Designing a nanobody against the quinol monooxygenase YgiN

This site on the bacterial quinol monooxygenase YgiN poses a problem of mixed chemistry. Its helices and strands set aliphatic and aromatic side chains among charged and hydroxyl-bearing ones, so a binder must cover greasy surface without leaving polar groups buried and unpaired.

Target sequence: MAQTSTAPVVRMAELEIDPAQLDAYTALLTEEIEASVRIEPGVLALNAVAVKGSPNQIRILEVYADQAAYEAHLKTPHFLKYKSGTAAMVRSLRLIETDPVMLCSKPGKGADACSPATR

Starting nanobody: QVQLVETGGGLVQPGGSLRLSCTASGFTVIDSVMNWVRQAPGKGLEWLSSIFGKEGYTTYADSVKGRFTISRDNAKNTLYLQMNSLQPDDTAVYFCARLVLEDWDSFRMYWGQGTQVTVSS

A model of the two together, with the target as the first chain:
């Protein structure tokens, strides 16, 4: 049975990071997001933010072109590096399935769609 | 029953080399995401390297890239870490670890007991 591959997969990830390891986590997350958006045409957006006043509370909006793109993402070297490298840093993870209401952004400058935070 | 047993630790002088081994049972290393992780005294866990996929794709933390080499012998179901140019800050307990992605959004790390590496004059 063919899987319907035209519907986007949109999720909100909520993570609590060990505060003592937040800088190391952020470096691995930043590397993973940059590689994913650059390499995988099926990764349409990965936008990570920290809650103001609680920098170890990370929220990621993830948009994949379809289920097949999501499954391929989980097998990539950059995702597996991130997952392996951060396994001991993450205190909790919650993935919330969503239905998009509106997904809209302006194009990024030049060829690079990612803009990591300056800290 | 899943089991990971590390061997090969010991005392080594700065600049020296060691090869760590991890013998796995209850699962096959070729079908798994296998990792080396260390814990220095008083520190948290630090991921070092992973190997996965039929072709043996490898990744490394920046802190060990160029000095450490992960490898596996699939016939012996064994994972290795070759450590060269060791320095005192490489002193740690080294763990072999298996990453398993269980449900669609969850994972588990299975750990061995660890092997001590001490780099000291």
């Amino acid at each position: 049975m063919a899987q319907t591959s035209t519907a986007p997969v949109v999720r909100m990830a909520e993570l609590e990071i060990d505060p003592a390891q937040l800088d190391a986590y952020t470096a691995l997350l930043t590397e993973e997001i940059e590689a994913s958006v650059r390499i995988e045409p099926g990764v349409l957006a990965l936008n990570a933010v920290a809650v103001k006043g609680s920098p170890n509370q990370i929220r990621i909006l993830e948009v994949y072109a379809d289920q097949a793109a999501y499954e391929a993402h989980l097998k990539t070297p950059h995702f597996l590096k991130y997952k392996s490298g951060t396994a001991a840093m993450v205190r909790s993870l919650r993935l919330i399935e969503t239905d998009p209401v509106m997904l809209c952004s302006k194009p990024g400058k030049g060829a690079d769609a990612c803009s990591p935070a300056t800290r | 029953q899943v089991q990971l047993v590390e061997t090969g630790g010991g005392l080594v002088q700065p600049g020296g080399s060691l090869r760590l081994s991890c013998t796995a049972s209850g699962f096959t290393v070729i079908d798994s995401v296998m990792n080396w992780v260390r814990q220095a005294p008083g520190k948290g866990l630090e991921w070092l390297s992973s190997i996965f996929g039929k072709e043996g794709y490898t990744t490394y933390a920046d802190s060990v890239k160029g000095r450490f080499t992960i490898s596996r012998d699939n016939a012996k179901n064994t994972l290795y870490l070759q450590m060269n140019s060791l320095q005192p800050d490489d002193t740690a307990v080294y763990f072999c670890a298996r990453l398993v992605l269980e449900d669609w959004d969850s994972f588990r790390m299975y750990w061995g007991q660890g092997t001590q590496v001490t780099v000291s004059s």

All structures and effects here come from a computed assessment of the interface, and none is measured. Numbering is sequential along each chain and follows no antibody scheme.

At the start, the binder's CDR1, CDR2 and framework lie along the target's helical stretch from Pro77 to Ala88, while CDR3 meets target Tyr70, Lys83 and Leu95. Each trial makes one or more swaps in the parent sequence, meaning the best binder so far.

1. Is predicted binding gained or reduced with p.Tyr57Arg? Result: Neither; it's about the same. In CDR2, arginine rests against target Pro77 as tyrosine does, and binder Trp104 picks up a contact with target Tyr82. An aromatic ring seems dispensable at position 57, but the swap is not kept.

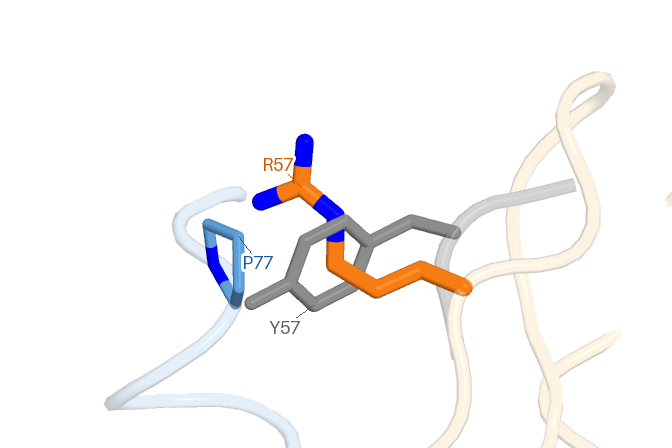
The p.Tyr57Arg swap beside target Pro77, with the old side chain gray, the new one orange and the target blue. In every panel, a dashed line is a polar contact in that particular model; the text counts only contacts that most of the models share.

2. How's predicted binding affected by p.Leu99Asp with p.Phe107Tyr? Result: Negatively. Both original CDR3 residues lie against target Lys83, and the variant has no reliable placement on the target. Aspartate may be a poor partner for the hydrocarbon stem of that lysine, though this trial cannot separate the swaps. The parent sequence stays.

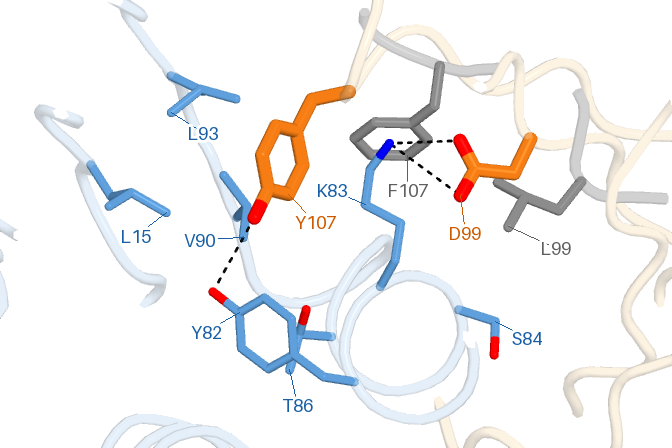
The p.Leu99Asp and p.Phe107Tyr swaps, with target residues including Tyr82, Lys83 and Ser84.

3. How would you characterise the predicted binding outcome of p.Asn35His? Result: Severely impaired binding. Asn35 in CDR1 hydrogen-bonds to target Ser84, whereas the histidine variant yields no trustworthy pose and is dropped. A rigid ring may be unable to offer the bonding geometry that an amide does.

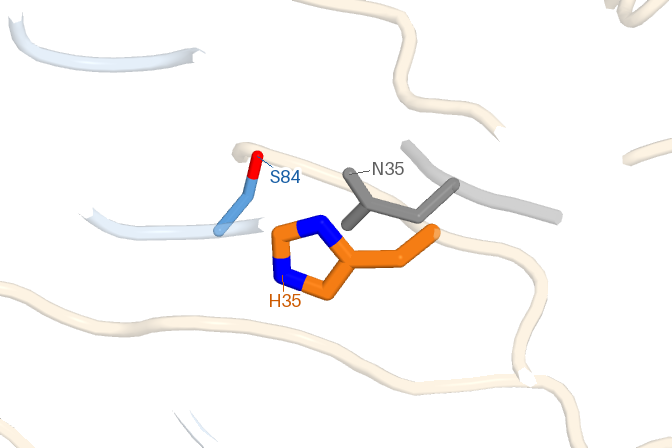
The p.Asn35His swap beside target Ser84.

4. Does p.Leu99Ile with p.Phe107Tyr leave predicted binding intact? Result: No, it impairs binding greatly. The two CDR3 side chains contact target Lys83 before the swaps, but their positions afterwards are uncertain. Isoleucine is as greasy as leucine but branches nearer the backbone, so shape could matter, although neither swap is isolated here. The pair is discarded.

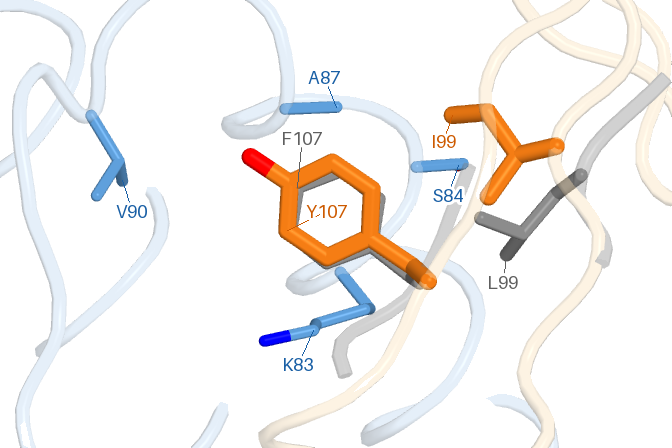
The p.Leu99Ile and p.Phe107Tyr swaps with target Lys83, Ser84, Ala87 and Val90.

5. Is predicted binding gained or reduced with p.Val33Gln and p.Asp105Val? Result: Sharply reduced. In the parent sequence, which stands, Val33 in CDR1 meets target Leu80 and Asp105 in CDR3 meets target Leu95. The variant cannot be placed with confidence. Either a polar amide beside Leu80 or a branched, uncharged residue in the loop might be responsible.

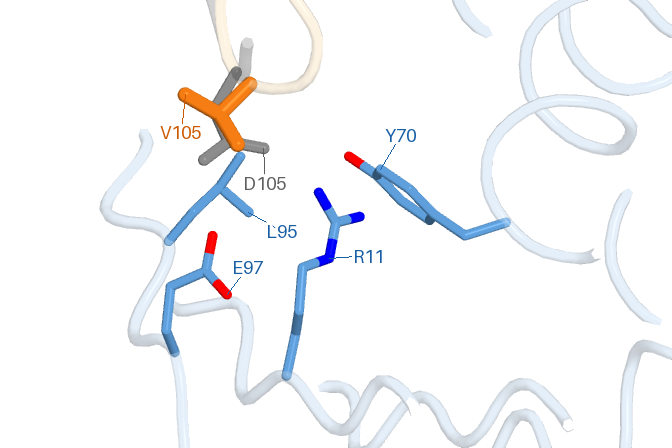
The p.Asp105Val swap with target Arg11, Tyr70, Leu95 and Glu97.

6. How's predicted binding affected by p.Asn35Gln with p.Trp104Tyr? Result: It isn't, really. Gln35 in CDR1 still bonds to target Ser84, now at its backbone, while binder Ser50 gains a bond to that serine and binder Trp47 loses touch with it. In CDR3, Trp104 touches target Leu95 and makes a backbone hydrogen bond to Tyr70. Tyr104 instead bonds to target Glu62 and, through its backbone, Lys83, and nestles among Tyr70, Leu74, Phe79, Leu93 and Leu95. Keeping an amide and an aromatic ring appears tolerable, but the added contacts bring no net gain and neither swap is kept.

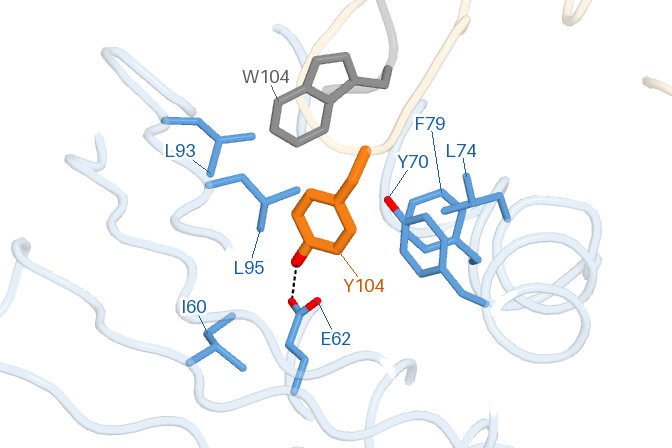
The p.Trp104Tyr swap, with the old binder laid onto the new pose, among target residues including Glu62, Tyr70, Phe79 and Leu95.

7. How would you characterise the predicted binding outcome of p.Ser50Tyr with p.Leu99Asp? Result: Greatly impaired binding. Ser50 in CDR2 only grazes target Ser84, and Leu99 in CDR3 leans on target Lys83. No dependable pose emerges after the swaps, so crowding by tyrosine and an ill-placed charge are both just possibilities. The parent sequence is retained.

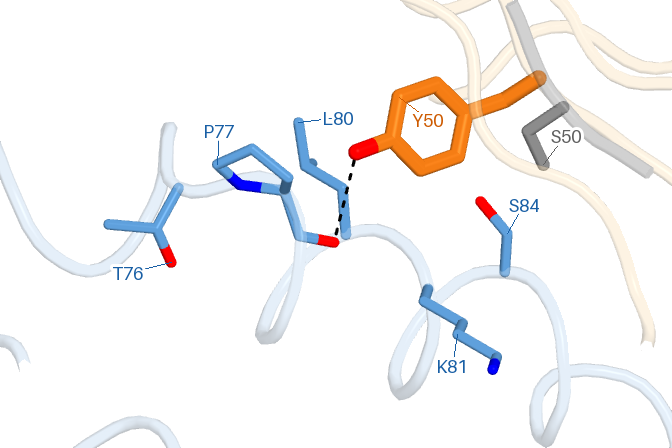
The p.Ser50Tyr swap with target Thr76, Pro77, Leu80, Lys81 and Ser84.

8. Does p.Ser50Asp with p.Leu99Ile leave predicted binding intact? Result: No, it impairs binding severely. The same binder positions, beside target Ser84 and Lys83, are altered, and the complex is again uncertain. Burying a carboxylate could be costly, but the isoleucine shared with trial 4 could equally explain the loss. Neither swap goes forward.

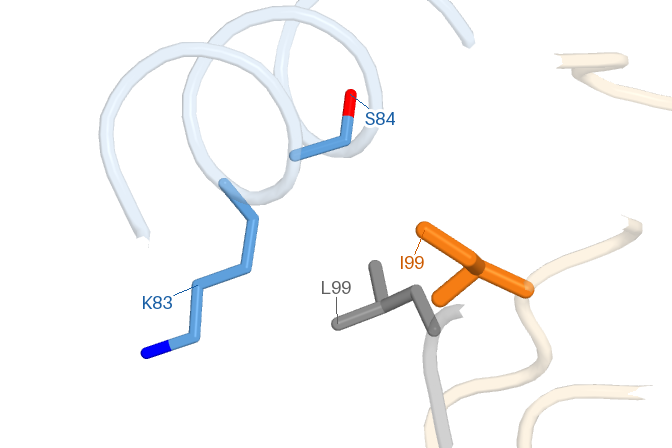
The p.Leu99Ile swap beside target Lys83 and Ser84.

9. Is predicted binding gained or reduced with p.Leu99Glu? Result: Much reduced. An acid near target Lys83 might suggest a salt bridge, yet leucine's contact gives way to no credible pose, and the swap is dropped. This single change shows that binder position 99 matters. With the aspartate and isoleucine variants, it suggests a need for both leucine's nonpolar character and its shape.

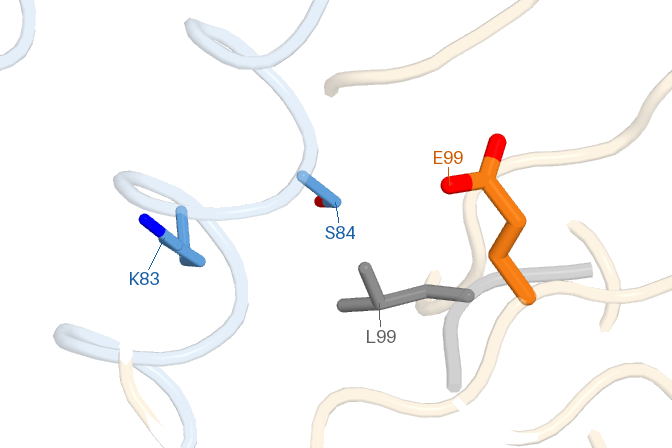
The p.Leu99Glu swap beside target Lys83 and Ser84.

10. How's predicted binding affected by p.Val33Trp with p.Asp105Glu? Result: Negatively. Both swaps enlarge a contacting side chain, one in CDR1 against target Leu80 and one in CDR3 against target Leu95. The extra bulk may fit poorly, but the modelled arrangement is too doubtful to say where. The parent sequence stays.

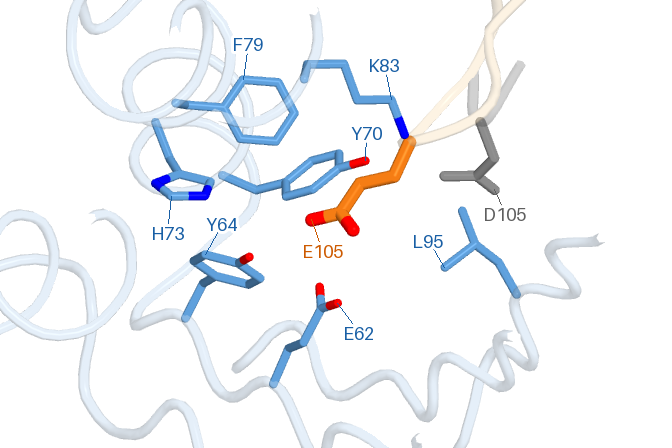
The p.Asp105Glu swap with target residues including Glu62, Tyr70, Lys83 and Leu95.

11. How would you characterise the predicted binding outcome of p.Phe107Tyr alone? Result: Improved binding. In CDR3, tyrosine lies against target Lys83 just as phenylalanine does. Its hydroxyl may suit the partly polar surroundings, though the contacts do not explain the gain. This variant becomes the parent sequence, and it points to the Leu99 swaps as the likely trouble in trials 2 and 4.

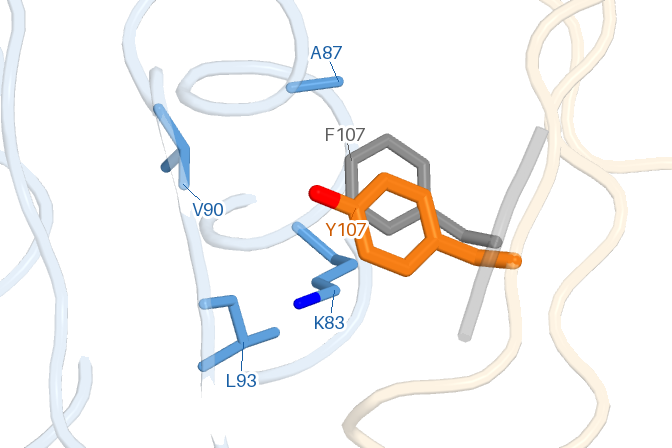
The p.Phe107Tyr swap with target Lys83, Ala87, Val90 and Leu93.

12. Does p.Phe52Tyr with p.Thr59His leave predicted binding intact? Result: No, it impairs binding heavily. In CDR2, Phe52 covers target Pro77 and Leu80 while Thr59 meets target Lys81, and the variant finds no convincing placement. A hydroxyl on that nonpolar patch or a ring beside the lysine could be at fault. Both swaps are discarded.

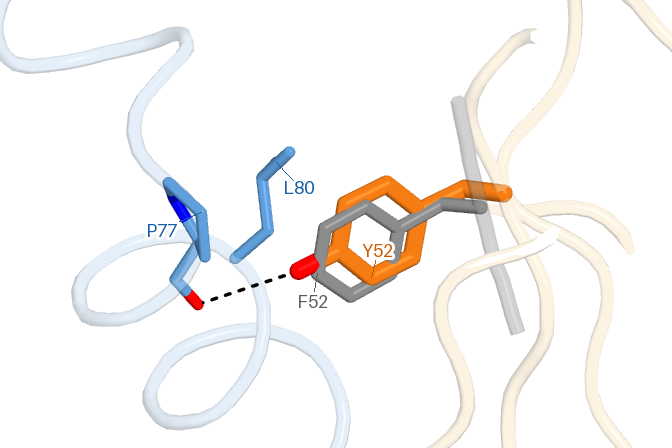
The p.Phe52Tyr swap beside target Pro77 and Leu80.

13. Is predicted binding gained or reduced with p.Thr59Gln and p.Leu101Gln? Result: Neither; it's essentially unchanged. Gln59 in CDR2 keeps threonine's contact with target Lys81 and adds a hydrogen bond to the Pro77 backbone. In CDR3, Leu101 covers target Phe79 and Lys83, whereas Gln101 merely brushes Leu74. The binder shifts: its Trp104 trades target Leu15 and Phe79 for Glu71, its Asp103 loses a bond to target Tyr70, and its Asp105 gains a backbone bond to target Lys83 but nears the like-charged Glu62. Gains and losses plausibly cancel, and the parent sequence stands.

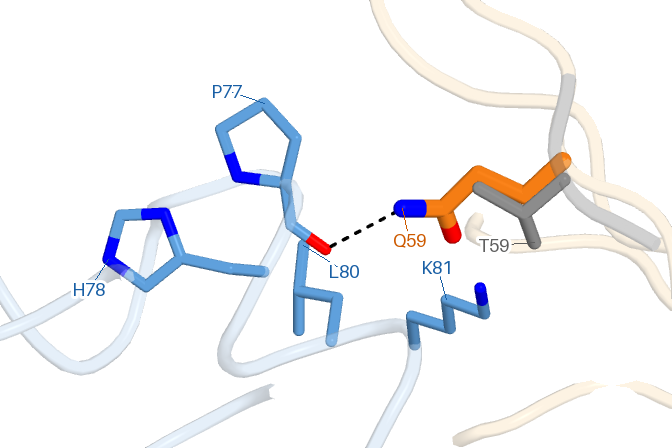
The p.Thr59Gln swap with target Pro77, His78, Leu80 and Lys81.

14. How's predicted binding affected by p.Tyr57Ile with p.Ser106Asn? Result: Positively. In the current parent sequence, Tyr57 in CDR2 has no lasting hold on the target, whereas Ile57 settles against target Pro77, a natural partner for a compact hydrocarbon. Position 106 in CDR3 makes no consistent contact either way. Isoleucine is the more visible explanation, but an effect of asparagine on the loop cannot be excluded. Both swaps are carried forward.

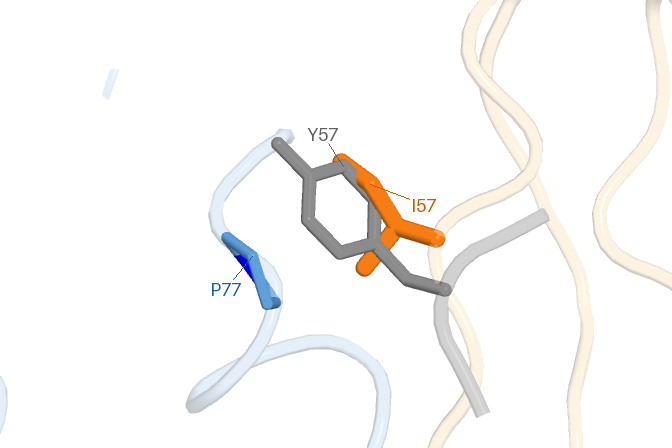
The p.Tyr57Ile swap beside target Pro77.

15. How would you characterise the predicted binding outcome of p.Glu102Asp? Result: Strongly impaired binding. Glu102 in CDR3 has no stable target contact, and Asp102 only skims target Leu74. However, binder Asp103 loses its hydrogen bond and packing with target Tyr70, and binder Trp104 loses its backbone bond to the same residue. Shortening the side chain by a methylene probably disturbs the loop that presents these neighbours. The swap is dropped.

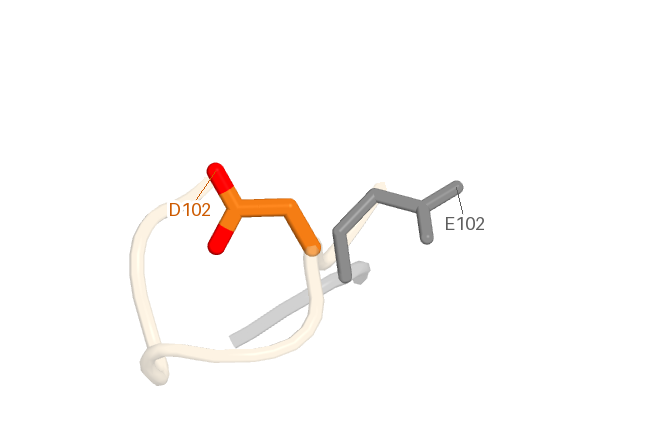
The p.Glu102Asp swap, with no target residue near enough to be drawn.

16. Does p.Phe52Met with p.Arg108Lys leave predicted binding intact? Result: Yes, and it improves it. Met52 in CDR2 covers target Pro77 and Leu80 as phenylalanine does, and position 108 in CDR3 has no persistent target contact before or after. Binder Leu99 and Asp103 lose their packing against target Lys83 and Tyr70, respectively. Flexible methionine may fit the patch better, but the contacts do not account for the gain or assign it to either swap. Both enter the parent sequence.

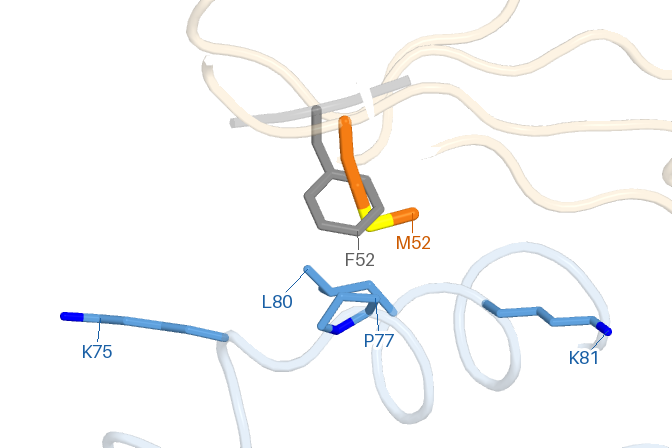
The p.Phe52Met swap with target Lys75, Pro77, Leu80 and Lys81.

17. Is predicted binding gained or reduced with p.Ser50Thr and p.Trp104Leu? Result: Greatly reduced. Trp104 in CDR3 by now fills a target pocket lined by Ala13, Leu15, Ile60, Tyr70, Leu74, Phe79, Tyr82, Leu93 and Leu95, bonding to Glu62 and, through its backbone, Lys83. Leu104 reaches only target Leu95 and Glu97, while position 50 in CDR2 grazes target Ser84 either way. As the pose moves, binder Leu101 leaves target Phe79 and Lys83, and binder Asp103 loses its bond to Tyr70. Binder Leu99 regains target Lys83, and binder Asp105 and Tyr107 reach target Leu74, without making up the loss. The missing indole is the likelier cause, though it is not isolated, and neither swap is kept.

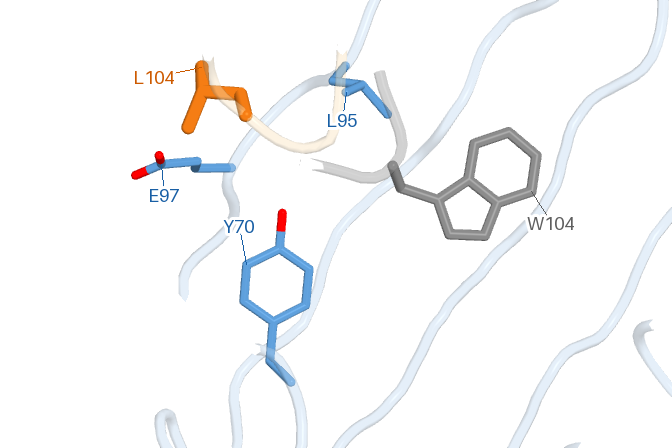
The p.Trp104Leu swap, with the old binder laid onto the new pose, beside target Tyr70, Leu95 and Glu97.

The best design is that of trial 16, which carries p.Phe52Met, p.Tyr57Ile, p.Ser106Asn, p.Phe107Tyr and p.Arg108Lys. It is predicted to bind far better than the start, with a confidently modelled interface.

Final nanobody: QVQLVETGGGLVQPGGSLRLSCTASGFTVIDSVMNWVRQAPGKGLEWLSSIMGKEGITTYADSVKGRFTISRDNAKNTLYLQMNSLQPDDTAVYFCARLVLEDWDNYKMYWGQGTQVTVSS

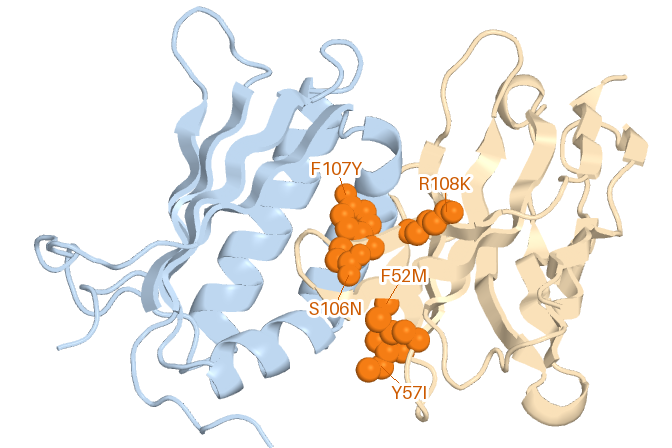
The whole final complex, with the target pale blue, the binder pale orange and the side chains that differ from the start as orange spheres.

Against this target, the predictions favor a large aromatic residue at binder position 104 that can fill the nonpolar pocket and hydrogen-bond to target Glu62. Tryptophan does both, and tyrosine appears tolerated. Around it, binder Asp103 bonds to target Tyr70, Asp105 rests on target Leu93 and Leu95, and Leu101 and Tyr107 lie against target Lys83, with tyrosine preferred to phenylalanine at 107.

Along the helical stretch, the favored design sets nonpolar Val33, Met52 and Ile57 over the target's Pro77 and Leu80 patch, with an amide at position 35 bonding to target Ser84. Binder Trp47 and Thr59 meet target Lys81, while binder Met109 and Leu45 cover target Ala87 and Ala88, respectively.

The predictions argue most directly against histidine at binder position 35, glutamate at 99 and aspartate at 102. Paired swaps also cast doubt on other replacements of Leu99, on leucine at 104, on Tyr52 combined with His59, and on the changes tried at 33, 50 and 105. Binder Leu99 and Glu102 are worth keeping even without a steady contact in the final complex, since they may hold CDR3 in the shape this site needs.